The target is a bacterial FKBP-type peptidyl-prolyl cis-trans isomerase.

Target sequence: MTTNPSGLQFEDTEVGTGLEAKAGQRVTVHYTGWLFKNGNKGKKFDSSKDRGDPFRFALGGGEVIRGWDEGVQGMKVGGTRMLVIPADMGYGARGAGGVIPPNATLLFEVELLSV

Starting nanobody, numbered sequentially along the chain: QVQLQESGGGLVQAGGSLRLSCAASGGISRLKSMAWFRQAPGKAREFAAGITTGGGDTDYEDSVKGRFTISRDNAKNTMYLQMNSLKPEDTAVYYCAAHRLLLPGLQRYPDAWDYWGKGTQVTVSS

Here is the predicted structure of the unmutated complex.
Amino acid sequence: MTTNPSGLQFEDTEVGTGLEAKAGQRVTVHYTGWLFKNGNKGKKFDSSKDRGDPFRFALGGGEVIRGWDEGVQGMKVGGTRMLVIPADMGYGARGAGGVIPPNATLLFEVELLSV
Amino acid sequence: QVQLQESGGGLVQAGGSLRLSCAASGGISRLKSMAWFRQAPGKAREFAAGITTGGGDTDYEDSVKGRFTISRDNAKNTMYLQMNSLKPEDTAVYYCAAHRLLLPGLQRYPDAWDYWGKGTQVTVSS
């Protein structure tokens, strides 16, 4: 895993051969999200693949948690990246209702489908 | 803070139509996710339709797909739900919900949403 100065950790499990994702682009991804505890996958809280419905957002635009806005940049289309997102780049001390507890570290597997 | 106010509910015969409105007093442009949830008597509050302002995408629960259309009007700071071909099982209190971020993986969970209206009753008679 590579650790950025922000504390975001990432590792490409597959490096894509297509266009590179850059801030300002609208990107399309599949993802799976888990709570991350003691270096291990915890509870899965969602997957876009289970719905068959890819997710789109403006990269770097503040539409998603900071871990995604930073972590998806530099991926290439066709690639898959694991993101370990510290709480301050995710849902923080507040969490997200009963789904994401306070101060949770998140693990995402993100597949870049298009830019 | 953002305040949400629903309107447009009422009594309608099966096969009829209603249009719900959700006015956002703090402005709608800072709200990246908005949705309609509904709660039938004795049941949990459930997702019906969602819309994103940053992604331009809509999402629908399967039971309303093709019959309900969610939309928004930035100039009026209002989200709408057009409900066509209404059925008695659509009877519920309909709630407007909003969030400042997109909610990947979380949009169908009521507890993930920050802002809620008080709800508007929709009753569909057979």

The structures and binding effects described here were all predicted by computation, and none was measured.

## Round 1: Position 108

The change Arg108→Asn, in the nanobody's CDR3, came out ahead of the starting design in the prediction. Neither side chain made a steady contact with the target, so the contacts did not explain the gain. The Asn108 variant became the current lead.

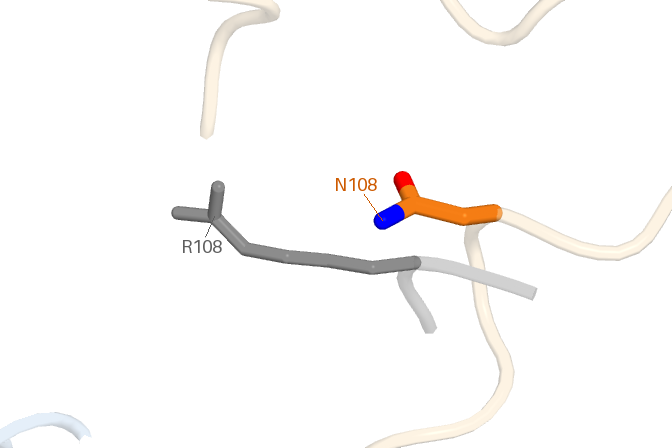
Arg108→Asn, with the old side chain gray and the new one orange; target residues, blue in these close-ups, are too distant to appear here. Each close-up shows one of several predicted models, with close polar atoms joined by dashes; the text goes by what most predictions agree on, which may be fewer bonds.

## Round 2: Positions 54 and 112

Gly54→Asp + Ala112→Gly ranked lower than the current lead. Gly54 in CDR2 had only grazed the target's Arg26 and Glu63, while Ala112 in CDR3 had brushed its Gly97. The variant could not be placed reliably on the target. Adding or removing a glycine alters which shapes a loop can adopt, so either change might have mattered despite such light contacts. Neither was kept.

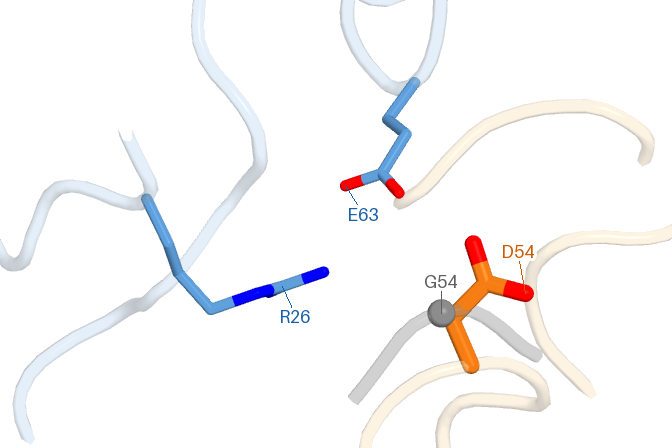
Gly54→Asp, with the target's Arg26 and Glu63.

## Round 3: Positions 111 and 114

With Asp111→Phe + Asp114→Asn, the nanobody was much less likely to bind, by the model, and the pair was dropped. In CDR3, Asp111 had rested against the target's Gly97, and Asp114 had formed a salt bridge with its Arg94. No dependable pose emerged afterward. Neutral asparagine cannot make that salt bridge, and phenylalanine may have been too bulky beside the target loop, but these possible costs could not be separated.

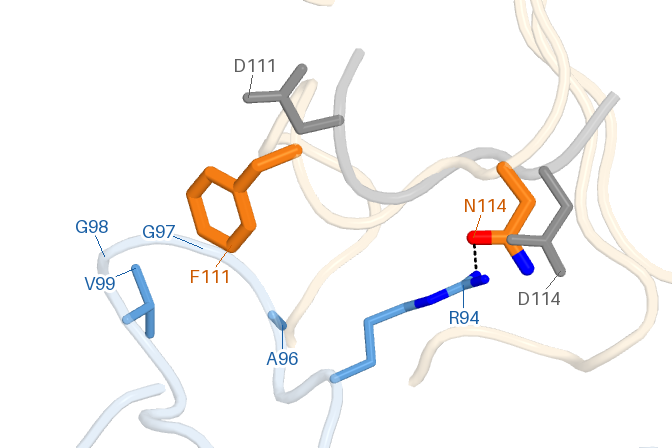
Asp111→Phe + Asp114→Asn, with the target's Arg94, Gly97 and neighboring loop residues.

## Round 4: Positions 55 and 101

The calculation strongly disfavored Gly55→Arg + Leu101→Arg. Gly55 in CDR2 had lain at the edge of contact with the target's Arg26, and Leu101 in CDR3 had packed against its Glu63, Val64 and Ile65. The variant's placement was uncertain. One arginine may have been repelled by Arg26, or the other may have fitted poorly against the nonpolar valine and isoleucine. The current lead stood.

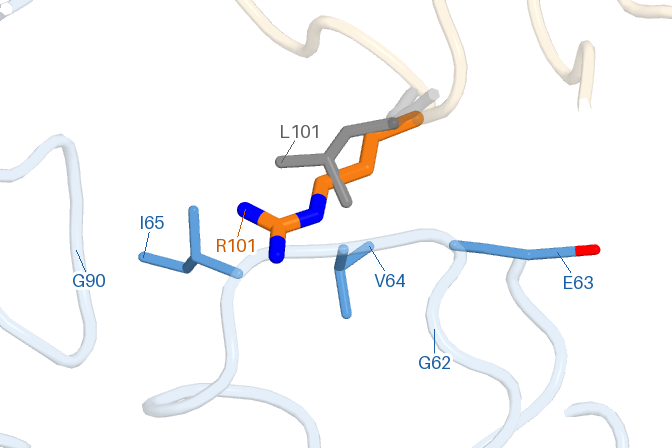
Leu101→Arg, with the target's Glu63, Val64 and Ile65.

## Round 5: Position 102

Leu102→Asn fell far behind in the prediction and was discarded. This CDR3 leucine had nestled against the target's Phe55, Phe57 and Glu63, and its backbone had hydrogen-bonded to that of Glu63. With asparagine, the model found no convincing pose. The two side chains are similar in size, which suggested that this aromatic patch needed a nonpolar partner: an amide would give up its hydrogen bonds to water for little in return.

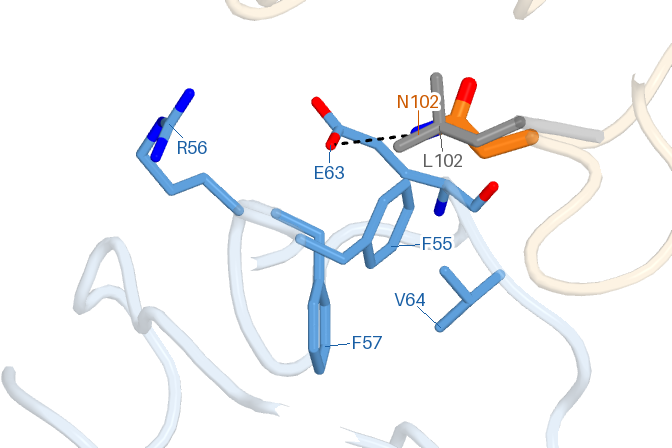
Leu102→Asn, with the target's Phe55, Phe57, Glu63 and Val64.

## Round 6: Positions 54 and 57

Gly54→Arg + Asp57→Leu, both in CDR2, ranked below the current lead and was set aside. Gly54 had skimmed the target's Arg26 and Glu63. Asp57, salt-bridged to the target's Arg56 in the starting design, had only faint contact with it by this stage. The variant gave no trustworthy pose. Adding a positive charge and removing a negative one may have suited these target arginines poorly, though losing the glycine could also have contributed.

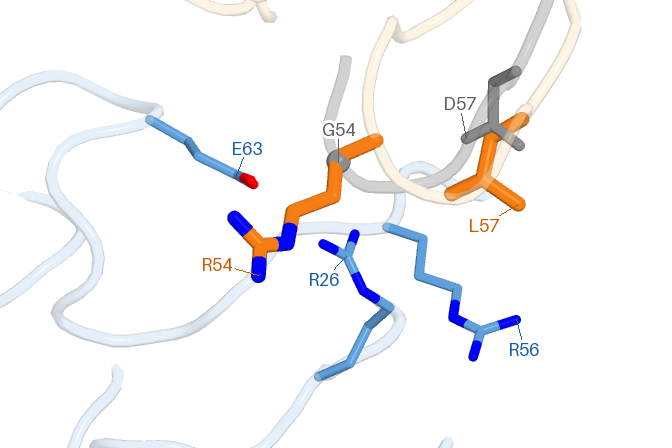
Gly54→Arg + Asp57→Leu, with the target's Arg26, Arg56 and Glu63.

## Round 7: Positions 100 and 109

Arg100→Pro + Tyr109→Phe made binding less likely, by the model. Within CDR3, Arg100 had made glancing contact with the target's Gly62, and Tyr109 had leaned on its Val99. The new complex was too uncertain to interpret. Proline restricts the backbone and phenylalanine lacks tyrosine's hydroxyl, and either difference might have been responsible. Both original residues stayed.

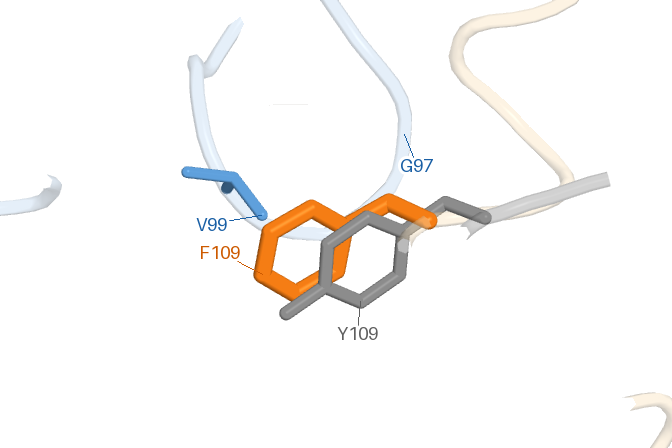
Tyr109→Phe, with the target's Gly97 and Val99.

## Round 8: Positions 53 and 107

Thr53→Val + Gln107→Lys was favored by the calculation. The nanobody's position 53, in CDR2, had no lasting target contact before or after. In CDR3, Gln107 had none either, while Lys107 came near the target's Arg51. Like charges would ordinarily repel, so the contacts offered no explanation for the gain. Both changes passed into the current lead.

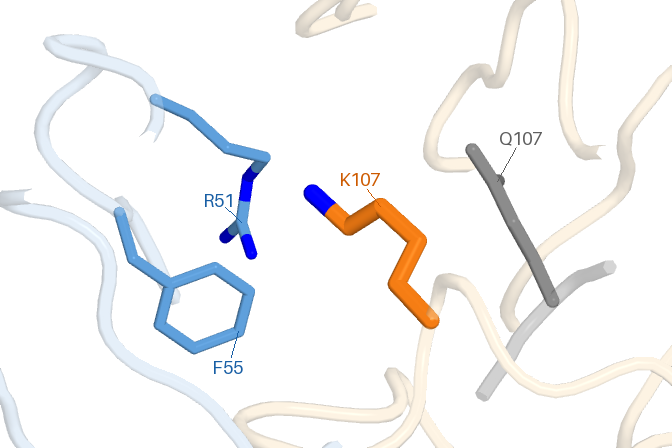
Gln107→Lys, with the target's Arg51 and Phe55.

## Round 9: Positions 52 and 59

The modelled interface improved with Thr52→Ser + Asp59→His, and both CDR2 changes were carried forward. Thr52 had made no steady contact, whereas Ser52 just reached the target's Arg26. The nanobody's Asp59 had sat close to the target's Asp53, one negative charge facing another. His59 instead packed against Asp53 and hydrogen-bonded to it, and the nanobody's Lys107 gained a salt bridge to the same residue. Replacing repulsion with attraction was a plausible reason for the gain, although this round alone could not divide the credit.

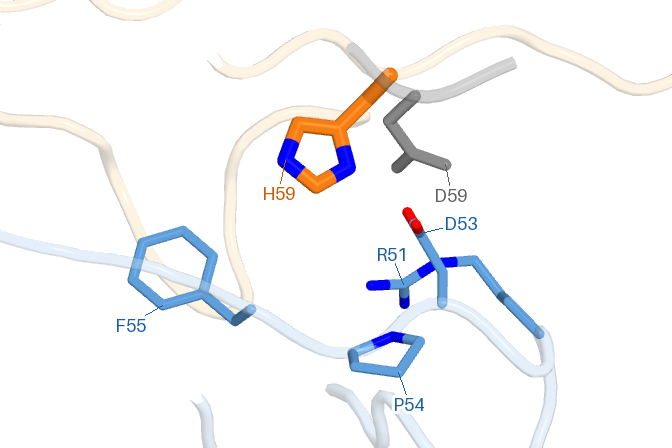
Asp59→His, with the target's Arg51, Asp53, Pro54 and Phe55.

## Round 10: Position 101

Leu101→Ile ranked higher and became the current lead. Leucine had packed against the target's Glu63, Val64 and Ile65, while isoleucine met its Glu63 and Tyr91. Nearby in CDR3, Pro104 left the target's Tyr31, settled against Ile65 and gained a hydrogen bond from its backbone to Tyr91. Isoleucine is nonpolar like leucine but branches closer to the backbone, and that small difference in shape seemed to seat the loop better.

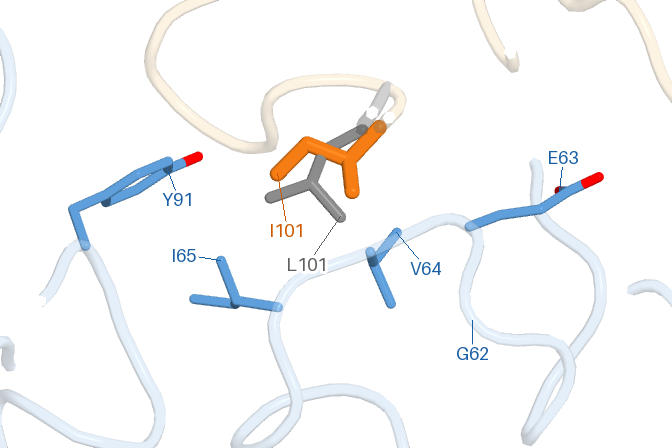
Leu101→Ile, with the target's Glu63, Val64, Ile65 and Tyr91.

## Round 11: Position 59

The reversion His59→Asp came out far behind in the prediction. Histidine's hydrogen bond and packing with the target's Asp53 gave way to the earlier meeting of negative charges. The effect reached CDR3, where Leu102 lost the target's Val64 and Pro104 lost its Ile65. Because this change was made alone, it showed that the model clearly preferred histidine here, probably as a better partner for Asp53. His59 was retained.

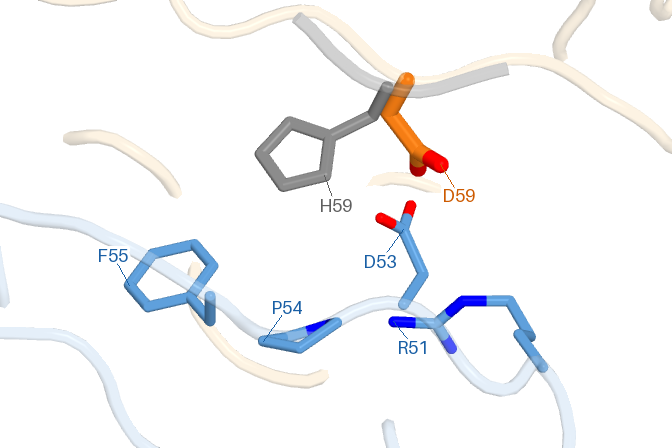
His59→Asp, with the target's Arg51, Asp53, Pro54 and Phe55.

## Round 12: Positions 102 and 107

The modelled interface deteriorated sharply with Leu102→Ile + Lys107→Met. Ile102 preserved leucine's backbone hydrogen bond to the target's Glu63 and its packing on Phe55 and Glu63, but no longer reached Phe57 or Val64. Met107 only brushed the target's Arg51, escaping lysine's like-charge encounter there but forfeiting the salt bridge to Asp53. The nanobody's Pro104 also slipped off Ile65. Either the thinner packing or the lost charge pair could have been costly, and neither change was adopted.

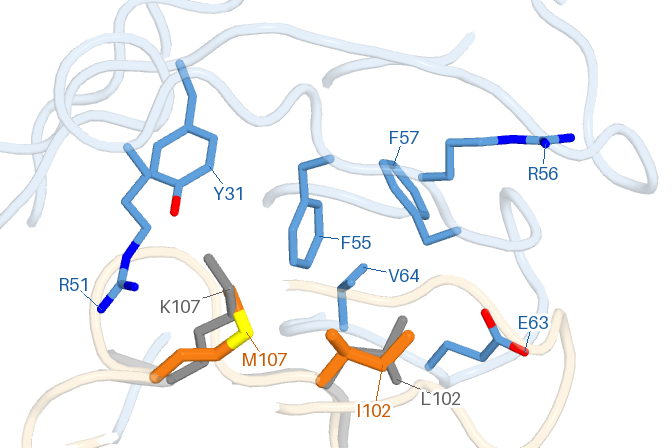
Leu102→Ile + Lys107→Met, with the target's Arg51, Phe55, Phe57, Glu63 and Val64.

## Round 13: Positions 57 and 102

Asp57→Tyr + Leu102→Lys ranked far below the current lead and was rejected. By then, the nanobody's Asp57 was salt-bridged to the target's Arg26 and Arg56, while Leu102 covered its Phe55, Phe57, Glu63 and Val64. The model could not settle on a pose for the variant. Tyrosine removed the charge that complemented the arginines, and lysine brought a charge to a largely nonpolar patch, so either could have caused the decline.

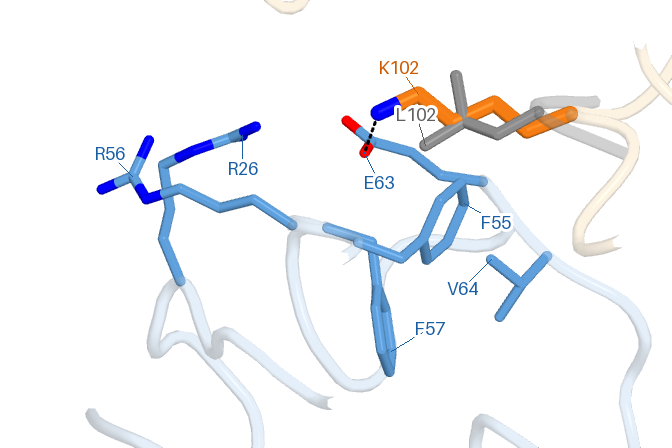
Leu102→Lys, with the target's Phe55, Phe57, Glu63 and Val64.

## Round 14: Positions 55 and 57

Gly55→Phe + Asp57→Asn was heavily disfavored by the calculation. Where glycine had hardly met the target's Arg26, the new CDR2 phenylalanine packed against both that residue and the target's Phe57. Asn57, however, kept only a faint contact with Arg56, losing aspartate's packing there and its salt bridges to Arg26 and Arg56. The added packing may have been a poor trade for charge pairing, or the ring itself may have displaced the loop. The current lead was unchanged.

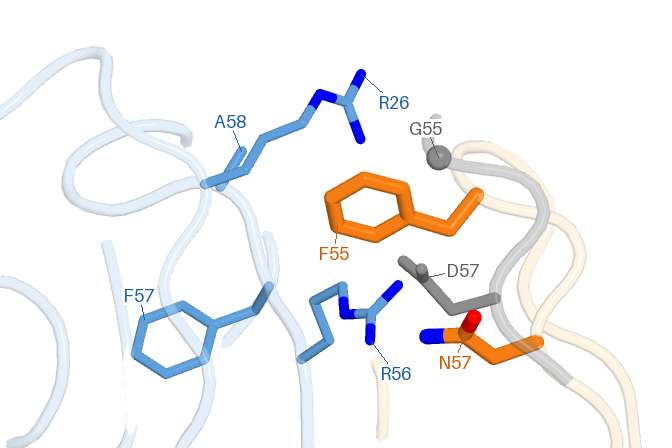
Gly55→Phe + Asp57→Asn, with the target's Arg26, Arg56 and Phe57.

## Round 15: Positions 101 and 102

Ile101→Met + Leu102→Ile left the nanobody far less likely to bind, by the model. Met101 added the target's Val64 and Ile65 to isoleucine's contacts with Glu63 and Tyr91, but Ile102 again fell short of Phe57 and Val64. The nanobody's Pro104 lost its packing on Val64 and Ile65 and its backbone hydrogen bond to Tyr91. Broader contact at one position thus came with a looser fit for its neighbors, and the pair was dropped.

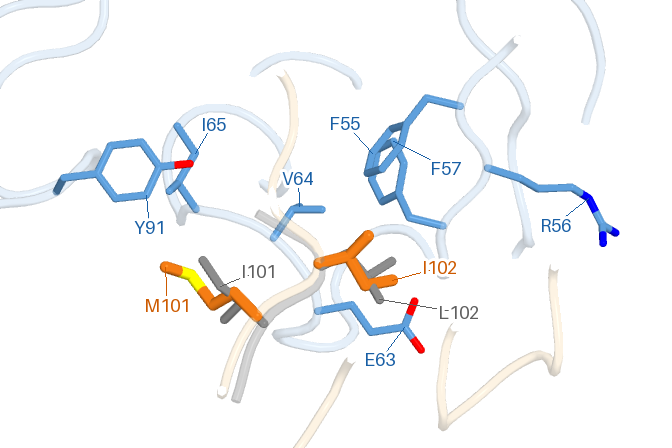
Ile101→Met + Leu102→Ile, with the target's Phe55, Phe57, Val64, Ile65 and Tyr91.

## Round 16: Positions 108 and 111

Asn108→His + Asp111→Ser came out ahead in the prediction, and both CDR3 changes joined the current lead. Asn108 had made only marginal contact with the target's Asp46 and Arg51, whereas His108 packed against Arg51. Ser111 kept aspartate's packing on the target's Gly97 and added a hydrogen bond to its backbone. A flat ring can lie along an arginine, and a small hydroxyl suits an exposed backbone, so both changes could have helped.

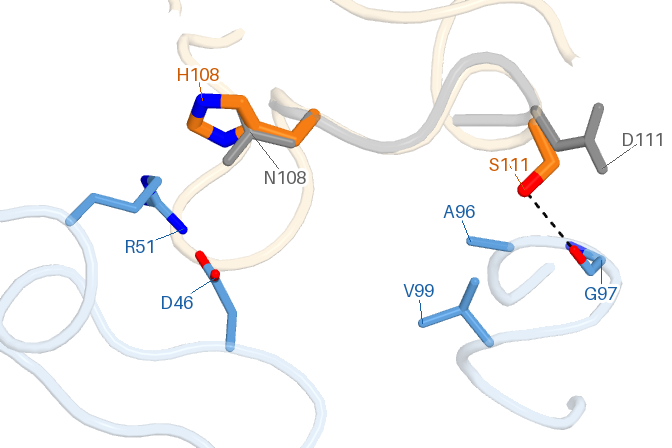
Asn108→His + Asp111→Ser, with the target's Asp46, Arg51 and Gly97.

## Round 17: Positions 59 and 102

His59→Glu + Leu102→Ile ranked much lower and was not kept. Glu59 formed a salt bridge with the target's Arg51, but replaced histidine's hydrogen bond and packing at Asp53 with a like-charge encounter. Ile102 once more missed the target's Phe57 and Val64. Elsewhere on the nanobody, Lys65 took up a salt bridge to Asp53 as Lys107 lost its own, Ser52 lost a hydrogen bond to Arg26, and Lys32 left Glu63. The new charge pairs apparently could not offset these losses.

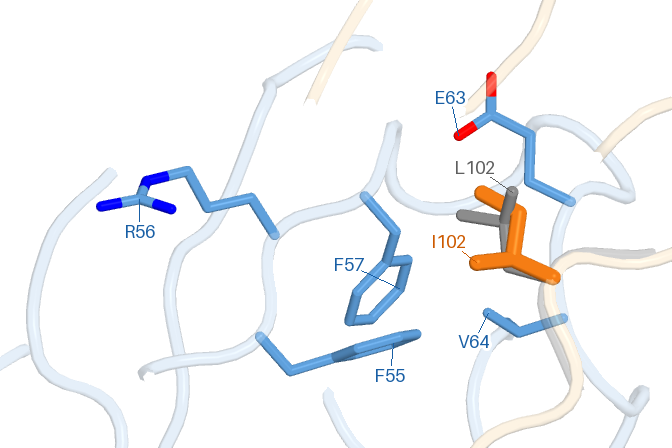
Leu102→Ile, with the target's Phe55, Phe57, Glu63 and Val64.

## The final design

The best design came from round 16. It ranked far higher than the start and had a confidently predicted interface. Overall, it carried Thr52→Ser + Thr53→Val + Asp59→His + Leu101→Ile + Gln107→Lys + Arg108→His + Asp111→Ser.

Final sequence: QVQLQESGGGLVQAGGSLRLSCAASGGISRLKSMAWFRQAPGKAREFAAGISVGGGDTHYEDSVKGRFTISRDNAKNTMYLQMNSLKPEDTAVYYCAAHRILLPGLKHYPSAWDYWGKGTQVTVSS

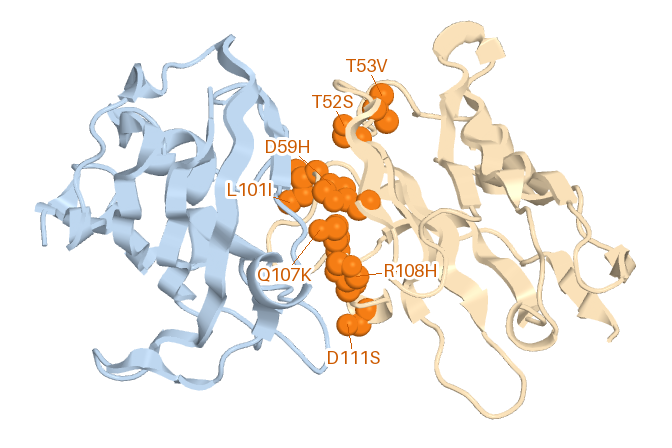
The whole final complex, with the target pale blue, the nanobody pale orange and side chains that differ from the start shown as orange spheres.

## What the predictions favor

The predictions favor a nonpolar CDR3 core. The nanobody's Leu102 covered the target's Phe55, Phe57 and Val64 and paired backbones with Glu63, while Ile101 outranked leucine beside Glu63 and Tyr91. The nanobody's Pro104, against the target's Phe55, Val64, Ile65 and Trp68, and Leu106, against Phe45, Tyr91, Val99 and Ile100, completed this core, though neither was varied. Tyr109 lay alongside, on the target's Phe45 and Val99.

Around the core, the model favors complementary polar groups: Asp57 for the target's Arg26 and Arg56, His59 and Lys107 for its Asp53, and Asp114 for its Arg94. It also accommodates small hydroxyl side chains at 52 and 111, facing the target's Arg26 and Gly97 backbone, and histidine at 108 against its Arg51. Of these, only His59 was tested alone.

The clearest things to avoid, by the calculation, are a polar side chain at 102 and a negative charge at 59. Variants with isoleucine at 102, without the acid at 57 or 114, or with glycine replaced at 54 or 55 also consistently ranked lower, although each carried a second change.